Reading a nanobody interface on an ImmA/IrrE family metallo-endopeptidase

The target is an ImmA/IrrE family metallo-endopeptidase from Oerskovia, possibly a single domain of it. The site is mostly helical, and the binder is a nanobody.

Target sequence: MYDLIEHAESLGLGVQFDDLGARHAHIRDDDVVVINDARSYLLQRAALAHECGHRAHRHVHAVGARETRQEWQADEYAANLLFGPGEYARAEGMYGPDIALLARELGVPARLVLAWRRAWSANLSRALLN

Starting nanobody: QVQLVQSGGGLVQAGGSLRLSCAASVRLSSLFYMGWYRQAPGKQRELVADINILGYTYYADSGKGRFTISRDNAKNTVYLQMNRLKPEDTAVYYCHALTPYGSGTDAWGQGTQVTVSS

In silico complex, binder last:
Amino acid sequence: MYDLIEHAESLGLGVQFDDLGARHAHIRDDDVVVINDARSYLLQRAALAHECGHRAHRHVHAVGARETRQEWQADEYAANLLFGPGEYARAEGMYGPDIALLARELGVPARLVLAWRRAWSANLSRALLN
Amino acid sequence: QVQLVQSGGGLVQAGGSLRLSCAASVRLSSLFYMGWYRQAPGKQRELVADINILGYTYYADSGKGRFTISRDNAKNTVYLQMNRLKPEDTAVYYCHALTPYGSGTDAWGQGTQVTVSS
Repeated sequence: MYDLIEHAESLGLGVQFDDLGARHAHIRDDDVVVINDARSYLLQRAALAHECGHRAHRHVHAVGARETRQEWQADEYAANLLFGPGEYARAEGMYGPDIALLARELGVPARLVLAWRRAWSANLSRALLN
Repeated sequence: QVQLVQSGGGLVQAGGSLRLSCAASVRLSSLFYMGWYRQAPGKQRELVADINILGYTYYADSGKGRFTISRDNAKNTVYLQMNRLKPEDTAVYYCHALTPYGSGTDAWGQGTQVTVSS
């Protein structure tokens, strides 16, 4: 967690923890991310990494298709923050392509595995094959 | 347009050591990861080691225990320290980086030859 807090601070975010009921996190107008500490450690890390993604992309409130794209970008950021291509390749080699097993092995929510696969497939095409 | 400039490499006897360097044109804190790949003639390019934006490292089995990836944020440089080199480590080594912004923009270094003689 300390490593993610340092990263958030490098983006100009403060970090606080509180019980948020059903919400995972939110960003206050004073640039403080509040993380729901009633969630598991895994979910708290994922939520903070996701909010770092919104900040890094400088997202503002949006709805509809724009909101959907912002959420994809934030999840992609979070996945690449929490694991890398080597960790993913090791996990897939051990457990195959099953999303639930990969998510457990990588210690992240399944949506971040999906976000990483979407982004890495595009990057792999450019980086390794041509 | 991240640019990666490699240095180090060359010819070394088996059992020897080399340190590869890769300098980035941007701050390392603006990169998701930097990694080293290698490609021997007639083989596919393979991952050797990577280090992510949080400083966590990964090593492929081929170099685990012999290779160390590190970074110097003040110099915007990532290093691959290769110890106890074997003839099988002979390859062109490439530095690779991925940015956290945009559509998965990546960059490759120019490549450096590492030759390990028996």

Numbering is sequential along each chain, not by antibody convention. The nanobody's CDR1 loop meets target Tyr77, Asn80, Pro85 and Trp120, CDR2 reaches from Asp3 and His7 to Gly86, and CDR3 touches Ala56, Tyr77 and Arg126. All structures and outcomes here are computed, not measured in an assay. Each round mutates the best design so far, called the reference, and is compared with it.

1. Q: Binder Tyr101, in CDR3, packs against target Ala56. What does Y101R do?

A: Predicted stability is essentially unchanged, so the starting design remains the reference. Arg101 finds no lasting partner, which suggests that the contact with Ala56 contributes little.

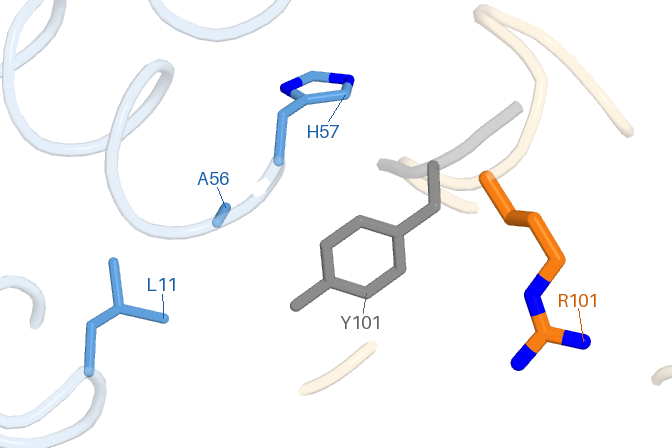
Y101R near target Leu11, Ala56 and His57, with the old side chain gray, the new one orange and target residues blue. Throughout, dashed lines are the polar contacts of just the one model drawn; the text follows the consensus of the predictions, so the two can differ.

2. Q: Binder His96, in CDR3, has no consistent contact with the target. What follows from H96W?

A: The complex is predicted to be about as stable as before, and the mutation is set aside. Trp96 reaches target Pro85 and binder Phe32 gains Leu81, but binder Tyr33 leaves Trp120 and binder Asp50 loses its hydrogen bond to the Gly86 backbone. Gains and losses may cancel.

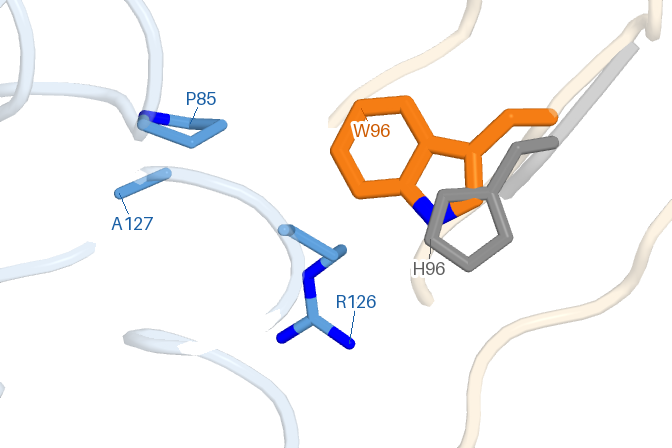
H96W with target Pro85, Arg126 and Ala127.

3. Q: Binder Leu54, in CDR2, rests on target Asp3, His7 and Leu81. How does L54Y fare?

A: It is predicted to destabilize the complex severely and is dropped. The variant cannot be placed reliably on the target, so the cause is uncertain, though a long, rigid ring may fit poorly where leucine sits.

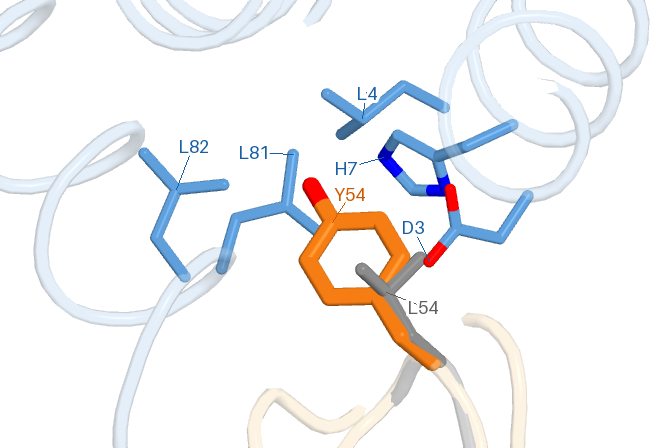
L54Y, laid onto the earlier pose, with target Asp3, Leu4, His7, Leu81 and Leu82.

4. Q: Binder Ser103, in CDR3, holds no regular contact with the target. Does S103T matter?

A: The prediction hardly moves, and the reference stands. Thr103 only grazes target Arg126, while binder Trp108 leaves Ala127. An extra methyl group seems to offer little at this edge.

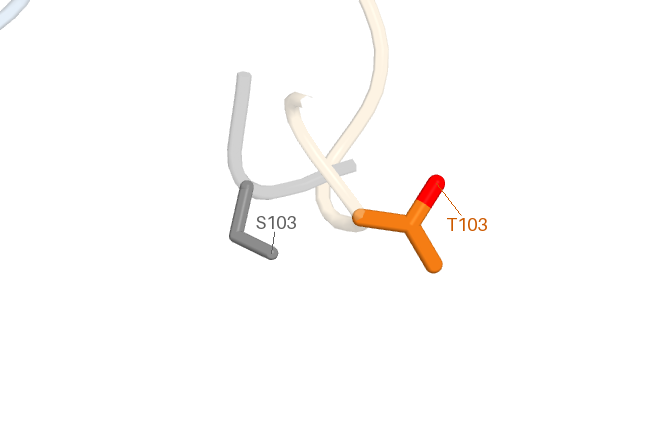
S103T, with the old binder laid onto the new pose and no target residue close enough to draw.

5. Q: Binder Phe32, in CDR1, packs against target Tyr77 and Asn80. Binder Asp50, in CDR2, touches Pro85 and hydrogen-bonds to the Gly86 backbone. What happens with F32W and D50V?

A: The pair is predicted to destabilize the complex and is discarded. No dependable pose emerges. Tryptophan may crowd its neighbors, and valine has no side-chain group for hydrogen bonding, but neither mutation can be blamed individually.

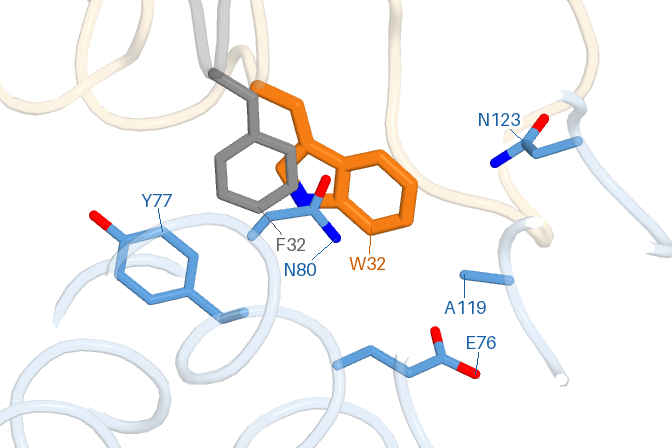
F32W with target Glu76, Tyr77, Asn80, Ala119 and Asn123.

6. Q: Binder Tyr58, in CDR2, lies against target Gly86, while binder Asp106, in CDR3, skims Asn123, Arg126 and Ala127. What do Y58F and D106W do together?

A: They are predicted to stabilize the complex, and both enter the reference. Phe58 covers Gly86, Glu87 and Arg90, and Trp106 packs against Trp120, Asn123 and Ala127. Broader packing on these two helices is a plausible reason, since even charged residues offer carbon chains for a ring to lie on. The credit cannot be divided.

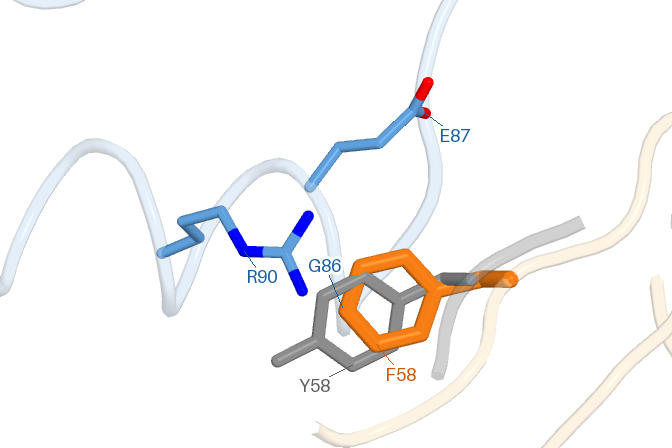
Y58F with target Gly86, Glu87 and Arg90.

7. Q: Binder Phe58 touches target Gly86, Glu87 and Arg90, and binder Trp106 touches Trp120, Asn123 and Ala127. What is the effect of F58Y with W106E?

A: This combination is predicted to destabilize the complex, so the reference stays. Tyr58 loses Glu87. Glu106 keeps Asn123 and forms a salt bridge with Arg126, but gives up Trp120 and Ala127. The new charge pair apparently cannot offset the lost packing, although either mutation could be responsible.

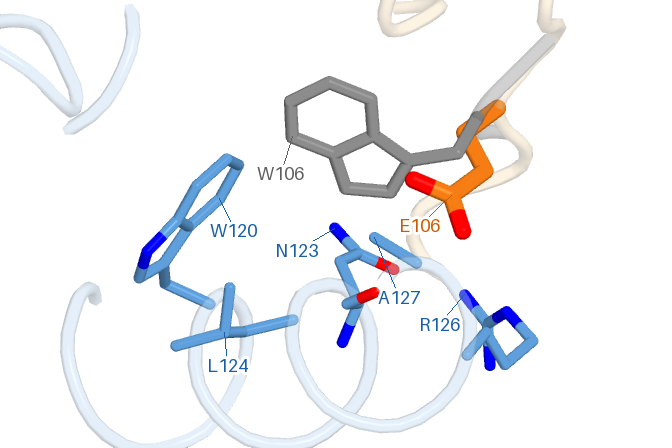
W106E with target Trp120, Asn123, Leu124, Arg126 and Ala127.

8. Q: Binder Leu54 sits by target Asp3, His7 and Leu81. What about L54T?

A: A large destabilization is predicted, and leucine is retained. With no trustworthy pose, contacts cannot explain the result. Threonine is shorter and more polar, and may fail to fill the space beside Leu81.

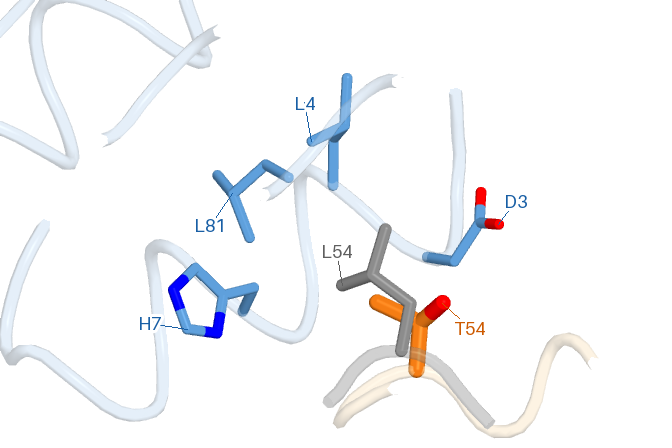
L54T, laid onto the earlier pose, with target Asp3, Leu4, His7 and Leu81.

9. Q: In the current reference, binder Asn52 of CDR2 only brushes target Leu81. What comes of N52R?

A: It is predicted to stabilize the complex greatly and becomes the new reference. Arg52 hydrogen-bonds to the backbones of Leu81 and Leu82, packs against Phe83 and forms a salt bridge with Glu87. Backbone carbonyls are often exposed where a helix ends, and arginine's long, positive side chain probably suits both them and the nearby acid. The gain comes despite binder Tyr33 losing contacts with Asn80 and Phe83.

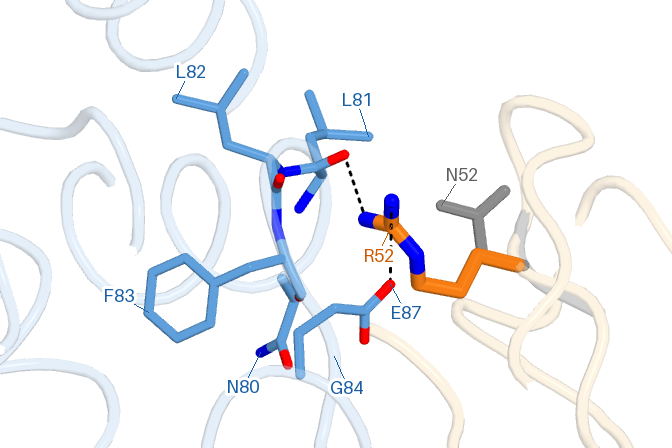
N52R with target Leu81, Leu82, Phe83 and Glu87.

10. Q: With Arg52 in the binder, its Leu54 contacts target Asp3, Leu4, His7 and Leu81. How does L54Y behave in this setting?

A: The mutation is again predicted to destabilize the complex sharply and is rejected. Tyr54 keeps Asp3 and His7 and adds a hydrogen bond to His7, but loses Leu4 and Leu81. Together with the threonine result, this suggests that the spot prefers leucine's shape and nonpolar surface to an extra polar bond.

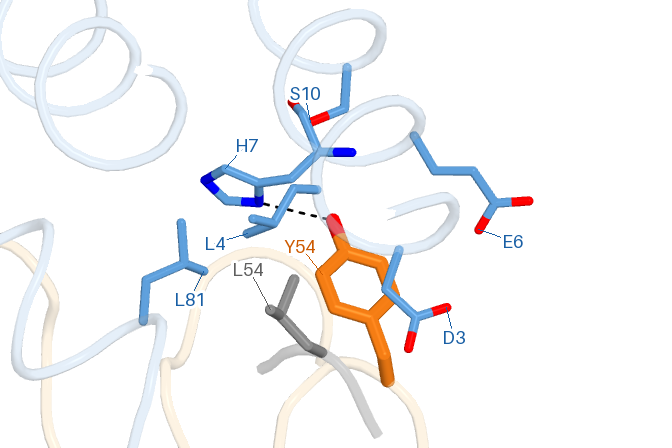
L54Y with target Asp3, Leu4, His7 and Leu81.

11. Q: Binder Tyr33, in CDR1, packs against target Pro85, and binder Trp106 against Trp120, Asn123 and Ala127. What do Y33F and W106N bring?

A: Predicted stability stays about level, and neither is adopted. Asn106 retains only Ala127, while Phe33 keeps Pro85 and picks up Trp120. One mutation may compensate for the other, or the large ring at 106 may matter less than its contacts imply.

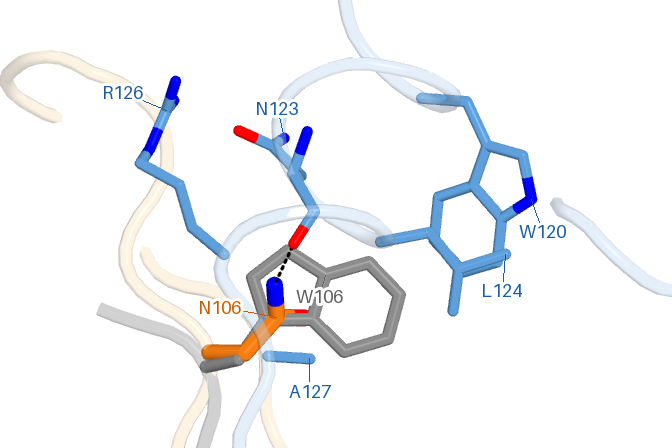
W106N with target Trp120, Asn123 and Ala127.

12. Q: Binder Phe58 lies across target Gly86, Glu87 and Arg90. What does F58D change?

A: It is predicted to destabilize the complex, so phenylalanine stays. Asp58 keeps Gly86 and makes a salt bridge with Arg90, but the packing on Glu87 and Arg90 goes, as does the hydrogen bond from binder Arg52 to Leu81. An exposed charge pair is probably worth less here than the ring's coverage.

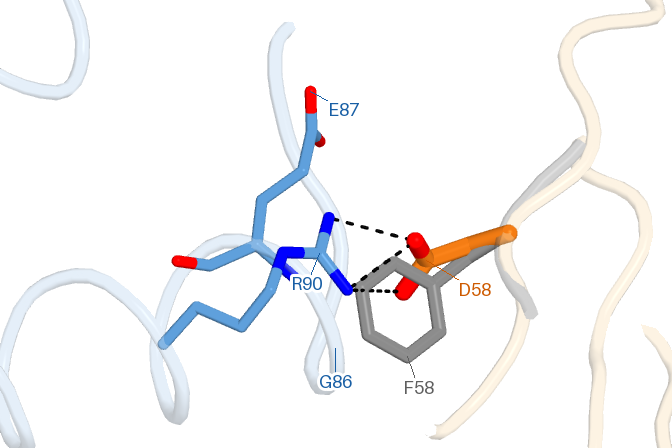
F58D with target Gly86, Glu87 and Arg90.

13. Q: Binder Arg52 engages target Leu81, Leu82, Phe83 and Glu87, and binder Phe58 covers Gly86, Glu87 and Arg90. How do R52V and F58Y fare?

A: Together they are predicted to destabilize the complex heavily, and both are dropped. Val52 makes only glancing contact with Phe83 and Gly84, Tyr58 holds only Gly86, and binder Leu54 leaves His7. Losing arginine's polar network is a likely contributor, but this round cannot separate the mutations.

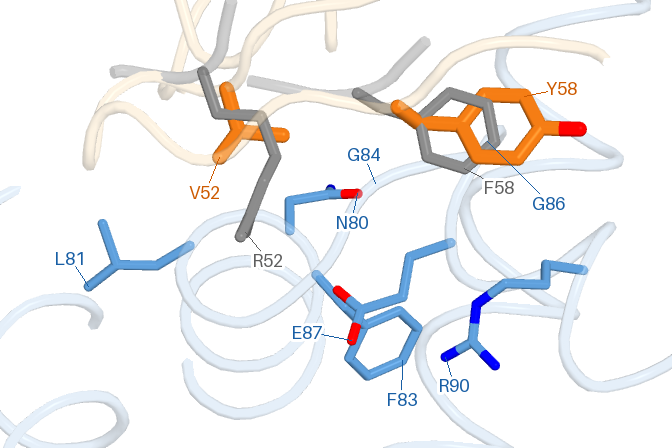
R52V and F58Y with target Leu81, Phe83, Gly84, Gly86, Glu87 and Arg90.

14. Q: Binder Phe58 still rests on target Gly86, Glu87 and Arg90. What results from F58P?

A: The complex is predicted to be strongly destabilized, and the reference holds. Pro58 has no persistent target contact, and hydrogen bonds from binder Arg52 to Leu81 and binder Tyr56 to Asp3 disappear. Besides removing the aromatic surface, proline may distort the CDR2 backbone.

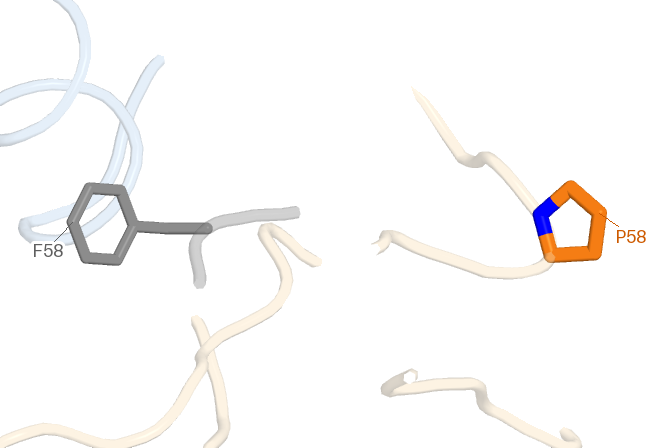
F58P, with the old binder laid onto the new pose and no target residue close enough to draw.

15. Q: Binder Arg52 bonds to the backbones of target Leu81 and Leu82, touches Phe83 and pairs with Glu87. What does R52F do?

A: It is predicted to destabilize the complex substantially and is not kept. The variant's placement is too uncertain to read contacts from. Phenylalanine offers neither hydrogen-bond donors nor charge, so bulk alone seems insufficient.

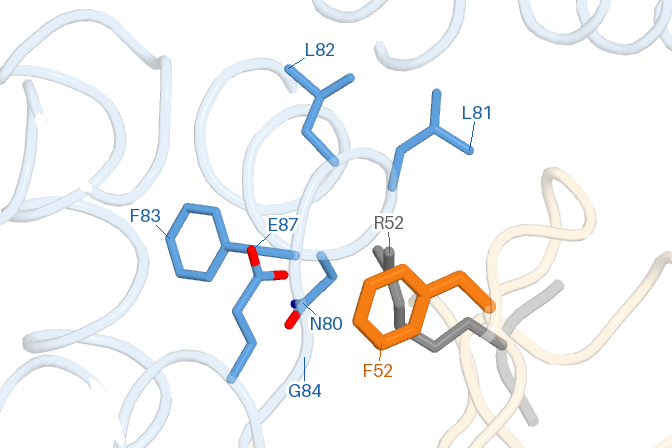
R52F with target Leu81, Leu82, Phe83 and Glu87.

16. Q: Binder Pro100, in CDR3, packs against target Tyr77. What is the outcome of P100A?

A: It is predicted to stabilize the complex by a wide margin and joins the reference. Ala100 scarcely reaches Tyr77, but binder Leu98 now packs against Asn80, and the backbones of binder Gly104 and Trp106 hydrogen-bond to Asn123. The benefit looks indirect: removing proline's constraint may let the loop settle against the target.

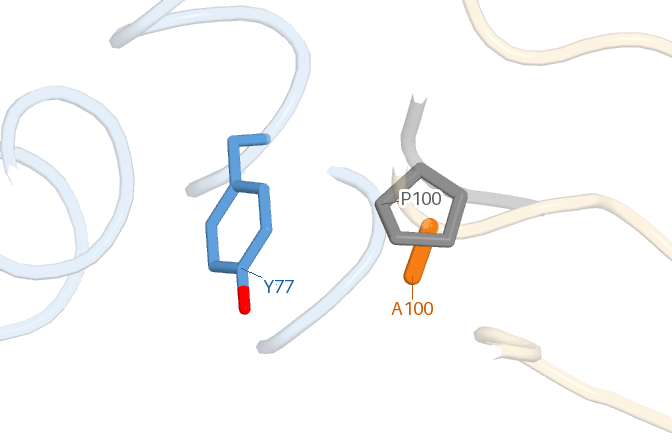
P100A with target Tyr77.

17. Q: Binder Arg52 keeps its contacts with target Leu81, Leu82, Phe83 and Glu87. What happens with R52T?

A: A steep destabilization is predicted, so arginine remains. Thr52 just skims Gly84, and binder Leu54 loses His7. New contacts from binder Leu47 and Asp50 around Pro85 and Gly86 do not compensate. Like asparagine, valine and phenylalanine, threonine lacks the combination of reach and positive charge that appears to count here.

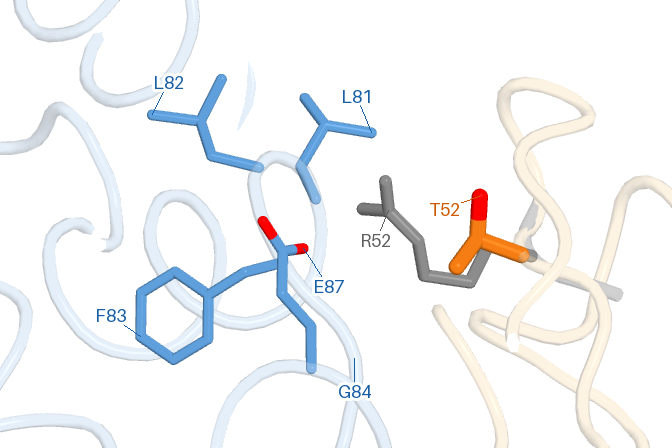
R52T with target Leu81, Leu82, Phe83, Gly84 and Glu87.

18. Q: Binder Tyr33 lies on target Pro85. What does Y33F do alone?

A: It is predicted to destabilize the complex, and tyrosine is kept. Phe33 still packs against Pro85, so local contacts do not explain the loss. Elsewhere, binder Leu98 leaves Asn80, and binder Trp106 loses Leu124 and its hydrogen bond to Asn123. The hydroxyl may help support this CDR3 arrangement, which would fit the neutral result when Y33F accompanied W106N in a design still carrying Pro100.

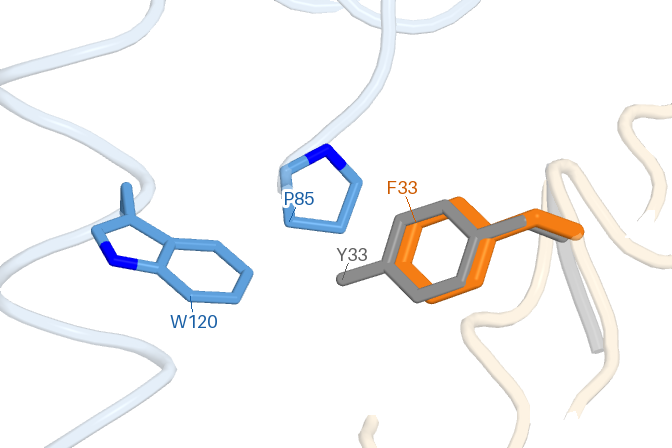
Y33F with target Pro85 and Trp120.

The best design overall comes from round 16 and carries N52R, Y58F, P100A and D106W. It is predicted to form a far more stable complex than the starting nanobody, with a confidently modelled interface.

Final nanobody: QVQLVQSGGGLVQAGGSLRLSCAASVRLSSLFYMGWYRQAPGKQRELVADIRILGYTFYADSGKGRFTISRDNAKNTVYLQMNRLKPEDTAVYYCHALTAYGSGTWAWGQGTQVTVSS

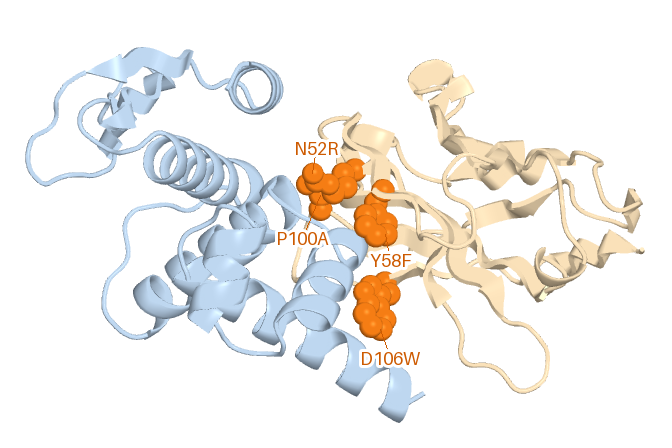
The whole final complex, with the target pale blue, the binder pale orange and side chains that differ from the start as orange spheres.

For this target, the predictions favor an interface anchored by CDR2. Binder position 52 calls for a long, positive hydrogen-bond donor, arginine, to reach the target's Leu81 and Leu82 backbones and Glu87. Position 54 favors leucine against target Asp3, His7 and Leu81, and position 58 a phenylalanine ring across Gly86, Glu87 and Arg90.

Around that core, the predictions favor binder Tyr33 on target Pro85, and alanine over proline at binder position 100, with the CDR3 backbone meeting target Asn123. Binder Trp106 packs broadly on the helix bearing Trp120 and Ala127, though its own contribution is never isolated. The mutations tried at binder positions 96, 101 and 103 make little predicted difference. The choices to avoid, by these predictions, are short or uncharged side chains at 52, tyrosine or threonine at 54, and proline or aspartate at 58, where even a new salt bridge does not repay the lost packing.